The target was a Rho-GAP domain-containing protein from Lophotrochozoa, possibly just one domain of it: MINFENDRWMDVNVVGSLLKLFFRKLPEPLMSYELYDLAIQISRISDHEKKLLKLKSLLVELPITNRETFKFLANHLHRIAENEPENKMNAHNLAIMFGPSLVHPQSDDPQNELTNQMIADMNLQTHIVELIIIYVNF

The starting binder was a nanobody, numbered sequentially here rather than by an antibody scheme: EVKLVESGGGLVQPGGSLRLSCAASGSSVIFNLMGWYRQTPGKQRDLVADIFINGNTNYGDSVKGRFTISRDNTKNTVYLQMNSLKPEDTAVYYCYGFSYYLDMYWGQGTQVTVSS

Backbone model:
């Protein structure tokens, strides 16, 4: 049975509200700006096992509060993704929704315009977050 | 301020077609997900279809194969092509969007009635 008011959007809105609070109160995303370029390099690795090992190493480099918060959110998103047959929210879809809020570069200018380069960057940001959701036991 | 505005609803005979549109005012908002829910009197709201910014789609089981969702990112607009309409498709159809900035938006709804 599909019940979207209690399952799909209630849980998603909780994550969204928490991320908006963190985004407003923190000077940078949970994937710190210092580690952003390395995260993107990792997203491009073709060997799946090597990519996951490098990602785990990257996450250990985060300040402990960032890493614990990331793990908490990823566990919650993982649980939502486990109900995908009912809520239509797999890990990839959740990463599209929340990924750019968790992983984005430091910007010198306001960005209000969608470009092909911005979409390409979003795909890489999404991929890193998708892996974290799927493999949350880092 | 961003508002979602639906259009294209109306009365149609069984077997007919309608095309719903939902346009977002405010060109500065990027929607990671846009879609449609419907509400039949006395029943729960059901997912009809939604579409992610990358083109991935979801369809409710009762409309799969008959309805097609699409979006035009340059116009910030989502469309629902509804074919082979049945009386049980009669409902108020609500547009929704989930923005890049993690805000959820709902339209006011448009009535679709399928009857002879």
């Amino acid at each position: 049975m599909i019940n979207f008011e209690n399952d799909r959007w209630m849980d998603v809105n909780v994550v969204g509200s928490l991320l908006k609070l963190f985004f407003r109160k923190l000077p940078e995303p949970l994937m710190s700006y210092e580690l952003y370029d390395l995260a993107i390099q990792i997203s491009r690795i073709s060997d799946h096992e090597k990519k996951l090992l490098k990602l785990k190493s990257l996450l250990v480099e985060l300040p402990i509060t960032n890493r614990e918060t990331f793990k908490f959110l990823a566990n919650h998103l993982h649980r939502i993704a486990e109900n995908e047959p009912e809520n239509k929210m797999n890990a990839h879809n959740l990463a599209i929704m929340f990924g750019p809020s968790l992983v984005h570069p430091q910007s010198d200018d306001p960005q209000n315009e969608l470009t092909n380069q911005m979409i390409a960057d979003m795909n890489l940001q999404t991929h890193i977050v998708e892996l974290i959701i799927i493999y949350v036991n880092f | 301020e961003v508002k979602l505005v639906e259009s294209g609803g109306g009365l149609v005979q069984p077997g007919g077609s309608l095309r719903l549109s939902c346009a977002a005012s405010g060109s500065s908002v990027i929607f990671n997900l846009m879609g449609w829910y419907r509400q039949t009197p006395g029943k729960q709201r059901d997912l009809v279809a939604d579409i992610f910014i990358n083109g991935n789609t979801n369809y409710g089981d009762s409309v799969k194969g008959r309805f097609t969702i699409s979006r035009d990112n340059t116009k910030n607009t989502v469309y629902l092509q509804m074919n082979s309409l049945k009386p049980e498709d009669t409902a108020v159809y609500y547009c929704y969007g989930f923005s890049y900035y993690l805000d959820m938006y709902w339209g006011q709804g448009t009535q679709v009635t399928v009857s002879s």

The site was largely helical. At its centre the target offered hydrophobic side chains, including W9, V12, I96, M97, F98 and P100. Around them lay the positive charges of R8, K20 and K88, the polar H92 and N93, and a loop carrying P110, Q111, N112 and L114. All structures and all shifts in binding described here came from computation, with no experiment to confirm them. Each variant was built on the best design so far, the incumbent, and compared with it.

D50->N altered a CDR2 aspartate that formed a salt bridge with the target's R8. The result was a large predicted loss, and the starting design remained the incumbent. No reliable binding pose emerged. Asparagine is nearly the same shape as aspartate but has no charge, so the pairing of opposite charges was probably what mattered.

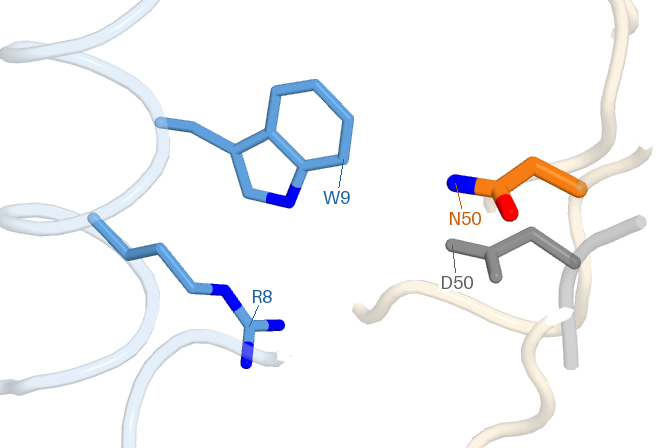
D50->N is shown near the target's R8 and W9, with the old side chain gray, the new one orange and target residues blue. The close-ups each come from a single predicted structure, whose polar contacts are dashed; only those that persist from model to model count as bonds in the text.

In CDR1, N32->V replaced an asparagine that hydrogen-bonded to the target backbone at I96 and M97. By the model, this variant was far less likely to bind, and it was dropped. It could not be placed on the target with confidence. Valine is short and branches next to the backbone, so it may have surrendered the hydrogen bonding without reaching far enough to pack in return.

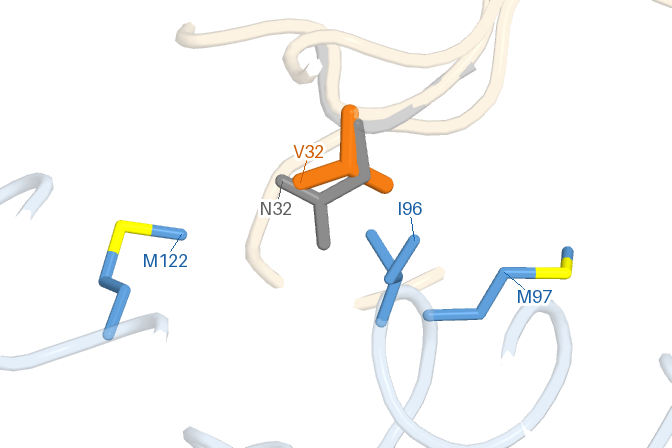
N32->V is laid onto the earlier design's pose, beside the target's I96, M97 and M122.

The neighbouring mutation, L33->M, changed a leucine that rested against the target's W9 and M97. Predicted affinity was higher, and this variant became the incumbent. Methionine kept those partners and also reached the target's M89. Its longer, flexible chain probably fitted the hydrophobic patch more fully than branched leucine had.

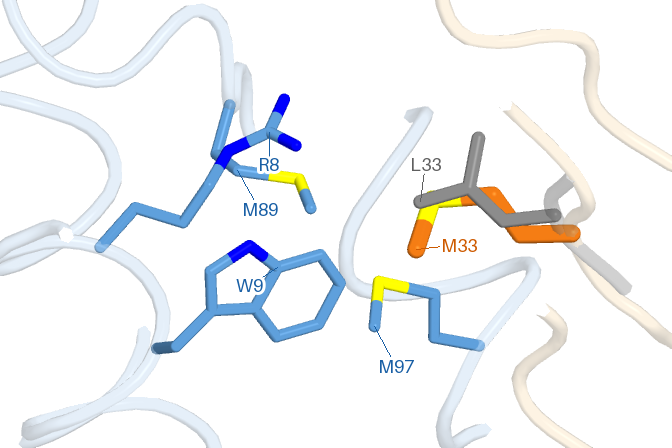
L33->M is shown among the target's R8, W9, M89 and M97.

M104->A shortened a CDR3 methionine that lay against the target's W9. This brought a predicted loss and was not kept. Alanine only grazed the target's N13, while the binder's W106 came into contact with W9. That substitute contact apparently did not make up for a side chain too small to pack well and unable to hydrogen-bond.

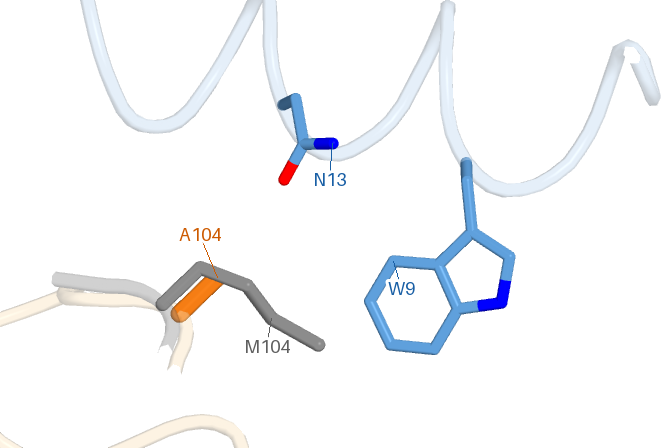
M104->A is shown with the target's W9 and N13.

S28->T added a methyl group to a CDR1 serine that, in the incumbent, only brushed the target's Q111 and N112. Predicted affinity was essentially unchanged, and the incumbent stayed. Threonine made only a glancing contact with Q111, suggesting that this edge position had little at stake in so modest a swap.

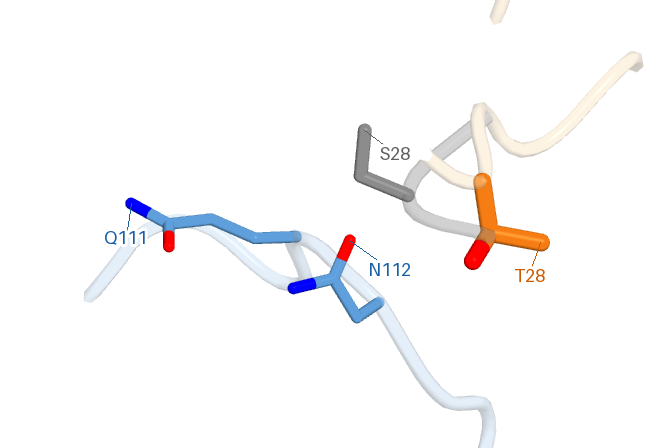
S28->T is shown beside the target's Q111 and N112.

M104->S returned to the methionine on the target's W9. By the model, the variant was about as likely to bind as the incumbent, which it did not replace. Serine hydrogen-bonded to the target's N13. Elsewhere, the binder's N32 gained packing on I96 and its Y37 a hydrogen bond to R8, while its M33 lost contact with M97. Read alongside alanine, this suggested that a polar contact could offset the lost packing at position 104.

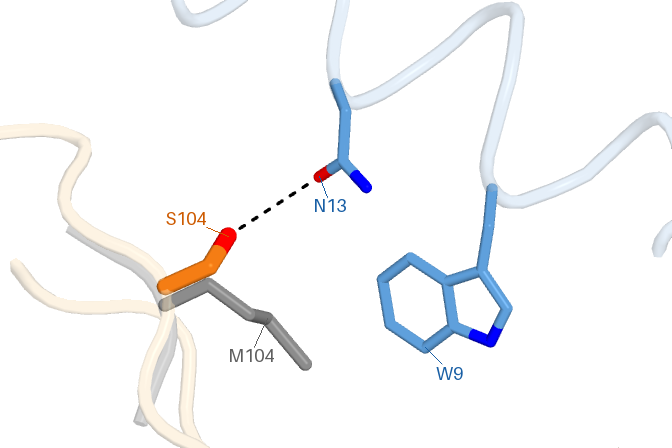
M104->S is shown with the target's W9 and N13.

N56->Y put an aromatic ring in place of a CDR2 asparagine that lightly touched the target's H92, N93 and I96. Predicted affinity was lower, so asparagine stayed. Tyrosine did pack against H92, and the contacts alone did not explain the loss. A new contact is no guarantee of a better interface.

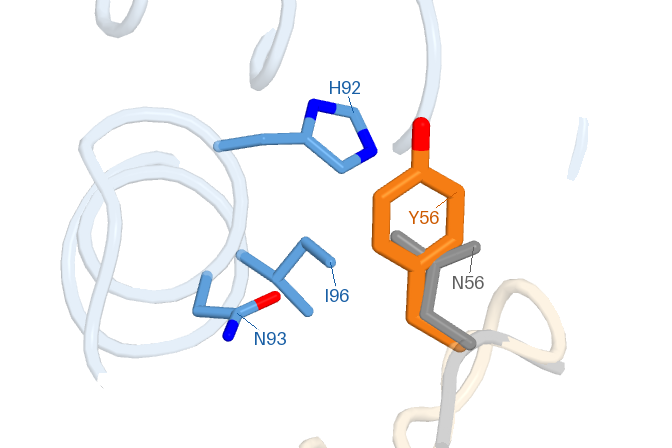
N56->Y is shown near the target's H92, N93 and I96.

F52->W enlarged a CDR2 phenylalanine seated on the target's N93, I96 and M97. The predicted loss was large, and the variant was discarded. There was no trustworthy pose to inspect, but a plausible reading is that phenylalanine already fitted closely against this helix, leaving no room for a larger ring system.

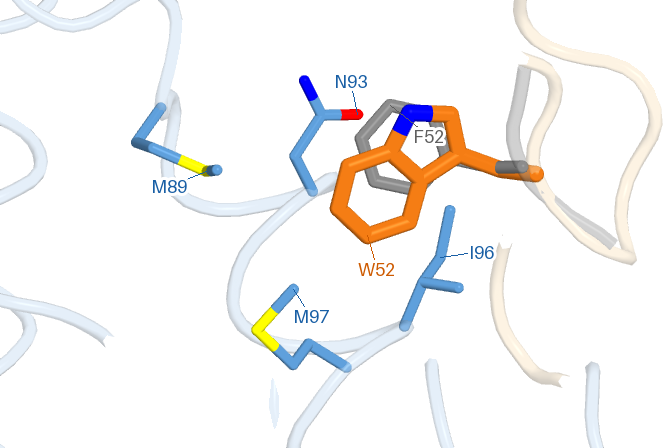
F52->W is shown with the target's M89, N93, I96 and M97.

F52->Y + L102->Q changed that same phenylalanine together with a CDR3 leucine that touched the target's L19, K20, F23, F98 and S101. This variant was much less likely to bind, by the model, and the incumbent stood. Again no dependable pose was found. Both mutations brought polar groups to largely hydrophobic contacts, and the tyrosine hydroxyl also added bulk. Either or both could have been responsible.

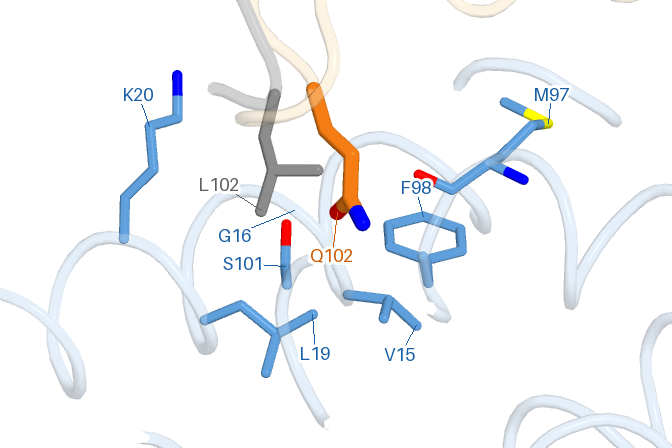
L102->Q is laid onto the earlier design's pose, among target residues including L19, K20, F98 and S101.

Y100->V + Y101->F altered adjacent CDR3 tyrosines. Y100 packed against the target's P100 and P110, hydrogen-bonded to the backbone of P100, and used its own backbone to bond to S101. Y101 leaned on the target's Q111. Together the mutations gave a predicted loss and were set aside. Valine retained only the bond to S101, and phenylalanine merely skimmed the target's K20, although the binder's N32 gained packing on M97. Lost contact with the prolines was a likely cause, but the pair could not separate the two positions.

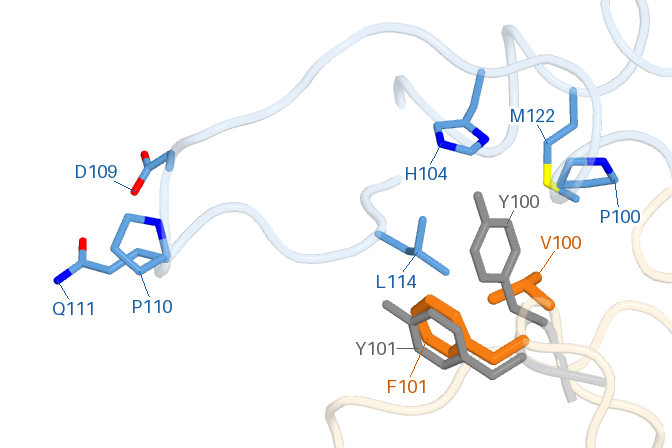
Y100->V + Y101->F is shown with target residues including P100, P110 and Q111.

Y59->E placed a negative charge where a CDR2 tyrosine had faint contact with the target's K88. There was no appreciable predicted gain or loss, and tyrosine was retained. Glutamate stayed just as marginal and formed no salt bridge, probably because it was poorly placed to reach the lysine.

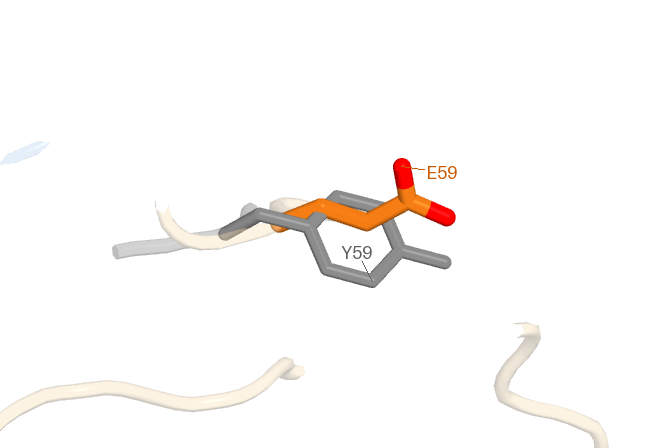
Y59->E is shown with no target residue close enough to be drawn.

Y100->T changed only the tyrosine that lay on the target's P100 and P110 and bonded to the backbone of P100. Predicted affinity fell, and the incumbent was kept. Like valine, threonine preserved only the backbone hydrogen bond to S101. With Y101 untouched, the loss belonged to position 100. Aromatic rings stack well on prolines, and neither short side chain appeared able to reach them.

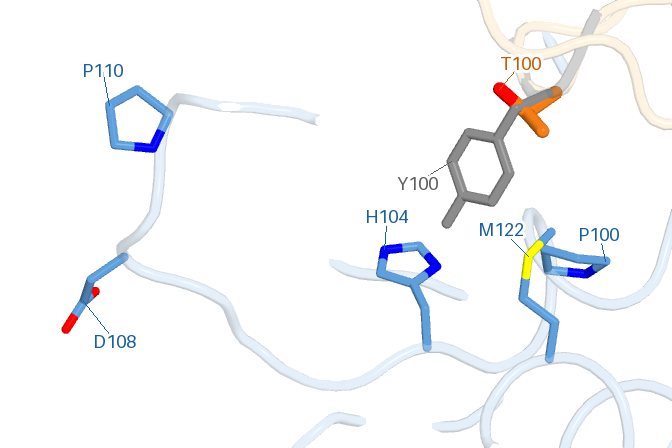
Y100->T is shown near the target's P100, H104, D108, P110 and M122.

N54->D + F98->W combined mutations in CDR2 and CDR3. The binder's N54 hydrogen-bonded to the target's H92 and packed on I96, while the binder's F98 sat against the target's M97 and F98. The pair produced a predicted gain and became the incumbent. Aspartate kept the bond to H92 but not the packing on I96, a residue that the binder's N32 now packed against. Tryptophan kept the old partners, extended to the target's W9 and V12, and hydrogen-bonded to the backbone of M97. Its larger surface and ring NH offered an appealing explanation, but neither mutation was tested alone, so the credit remained shared.

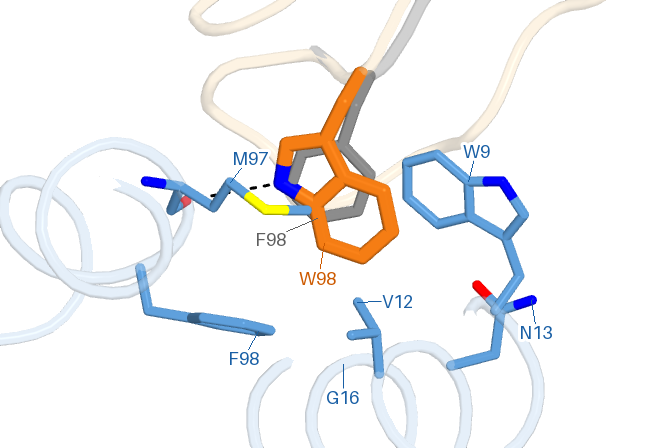
F98->W is shown among the target's W9, V12, N13, G16, M97 and F98.

W98->Q replaced that tryptophan, with its contacts to the target's W9, V12, M97 and F98 and its bond to the M97 backbone. Predicted affinity was far lower, so tryptophan stayed. The model found no convincing pose. Glutamine can also donate a hydrogen bond, which suggested that this spot needed a broad hydrophobic surface more than a donor.

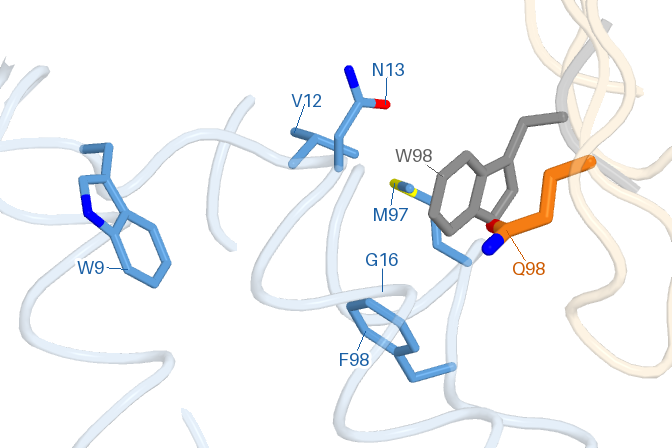
W98->Q is shown with the target's W9, V12, N13, G16, M97 and F98.

N32->L revisited the CDR1 asparagine, which now packed on the target's I96 and hydrogen-bonded to its backbone. By the model, this variant was more likely to bind, and it took over as the incumbent. Leucine gave up the hydrogen bond and nestled against the target's I96, M97 and P100. Elsewhere the binder gained contacts from S28 to N112, Y96 to R8 and W106 to F4. It lost those from I53 to M122 and N73 to L114, along with the bond from Y100 to the P100 backbone. Leucine branches one carbon farther out than valine, as asparagine does, so reach and shape may explain their opposite results, although valine was tested in an earlier background.

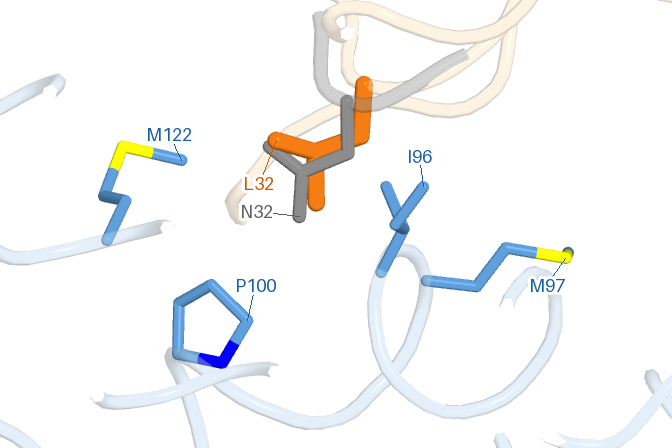
N32->L is shown beside the target's I96, M97, P100 and M122.

W98->V shrank the tryptophan that, in this incumbent, packed on the target's V12, M97 and F98 and bonded to the M97 backbone. A predicted loss followed, and the mutation was not adopted. Valine touched only M97, and the binder also lost contacts from S28 to N112, I30 to P110 and L47 to K88. Unlike glutamine, valine still allowed a pose, consistent with a position that needed hydrophobic character and also benefited from size.

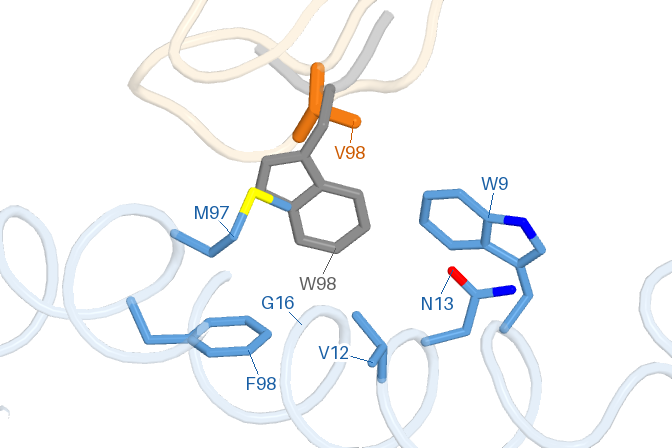
W98->V is shown with the target's W9, V12, N13, G16, M97 and F98.

The best design overall carried N32->L + L33->M + N54->D + F98->W. Its interface was modelled with confidence, and its predicted affinity was far higher than that of the starting nanobody: EVKLVESGGGLVQPGGSLRLSCAASGSSVIFLMMGWYRQTPGKQRDLVADIFIDGNTNYGDSVKGRFTISRDNTKNTVYLQMNSLKPEDTAVYYCYGWSYYLDMYWGQGTQVTVSS

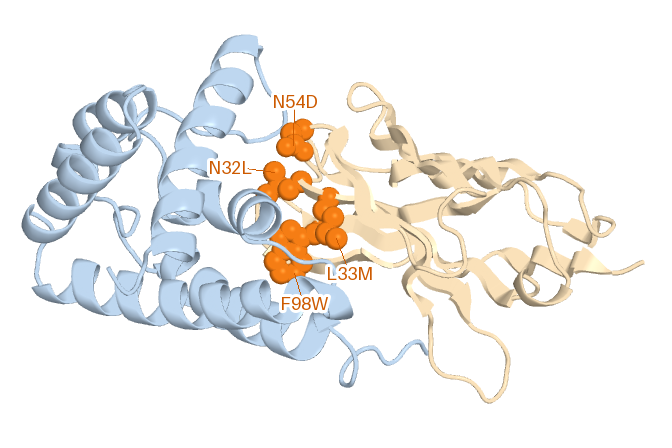
The final complex is shown with the target pale blue, the binder pale orange and the side chains that differ from the start as orange spheres.

The predictions favored a binder that covered the hydrophobic surface around the target's M97 with well-fitted side chains: leucine at 32, methionine at 33, phenylalanine at 52 and a large aromatic at 98, where the best design had tryptophan. They also favored a negative charge at 50 facing the target's R8, and tyrosine at 100 against its prolines. Position 104 accepted either methionine packing on W9 or serine bonding to N13. The best design also held L102 against the target's L19 and F98, D54 against H92 and D103 against K20, though none of these was tested in isolation.

The predictions argued against neutralizing D50, placing valine at 32, enlarging 52 or 56, using small or polar side chains at 98, shortening 100, cutting 104 back to alanine, or making 52 and 102 more polar together. The swaps tried at the peripheral positions 28 and 59 made little predicted difference.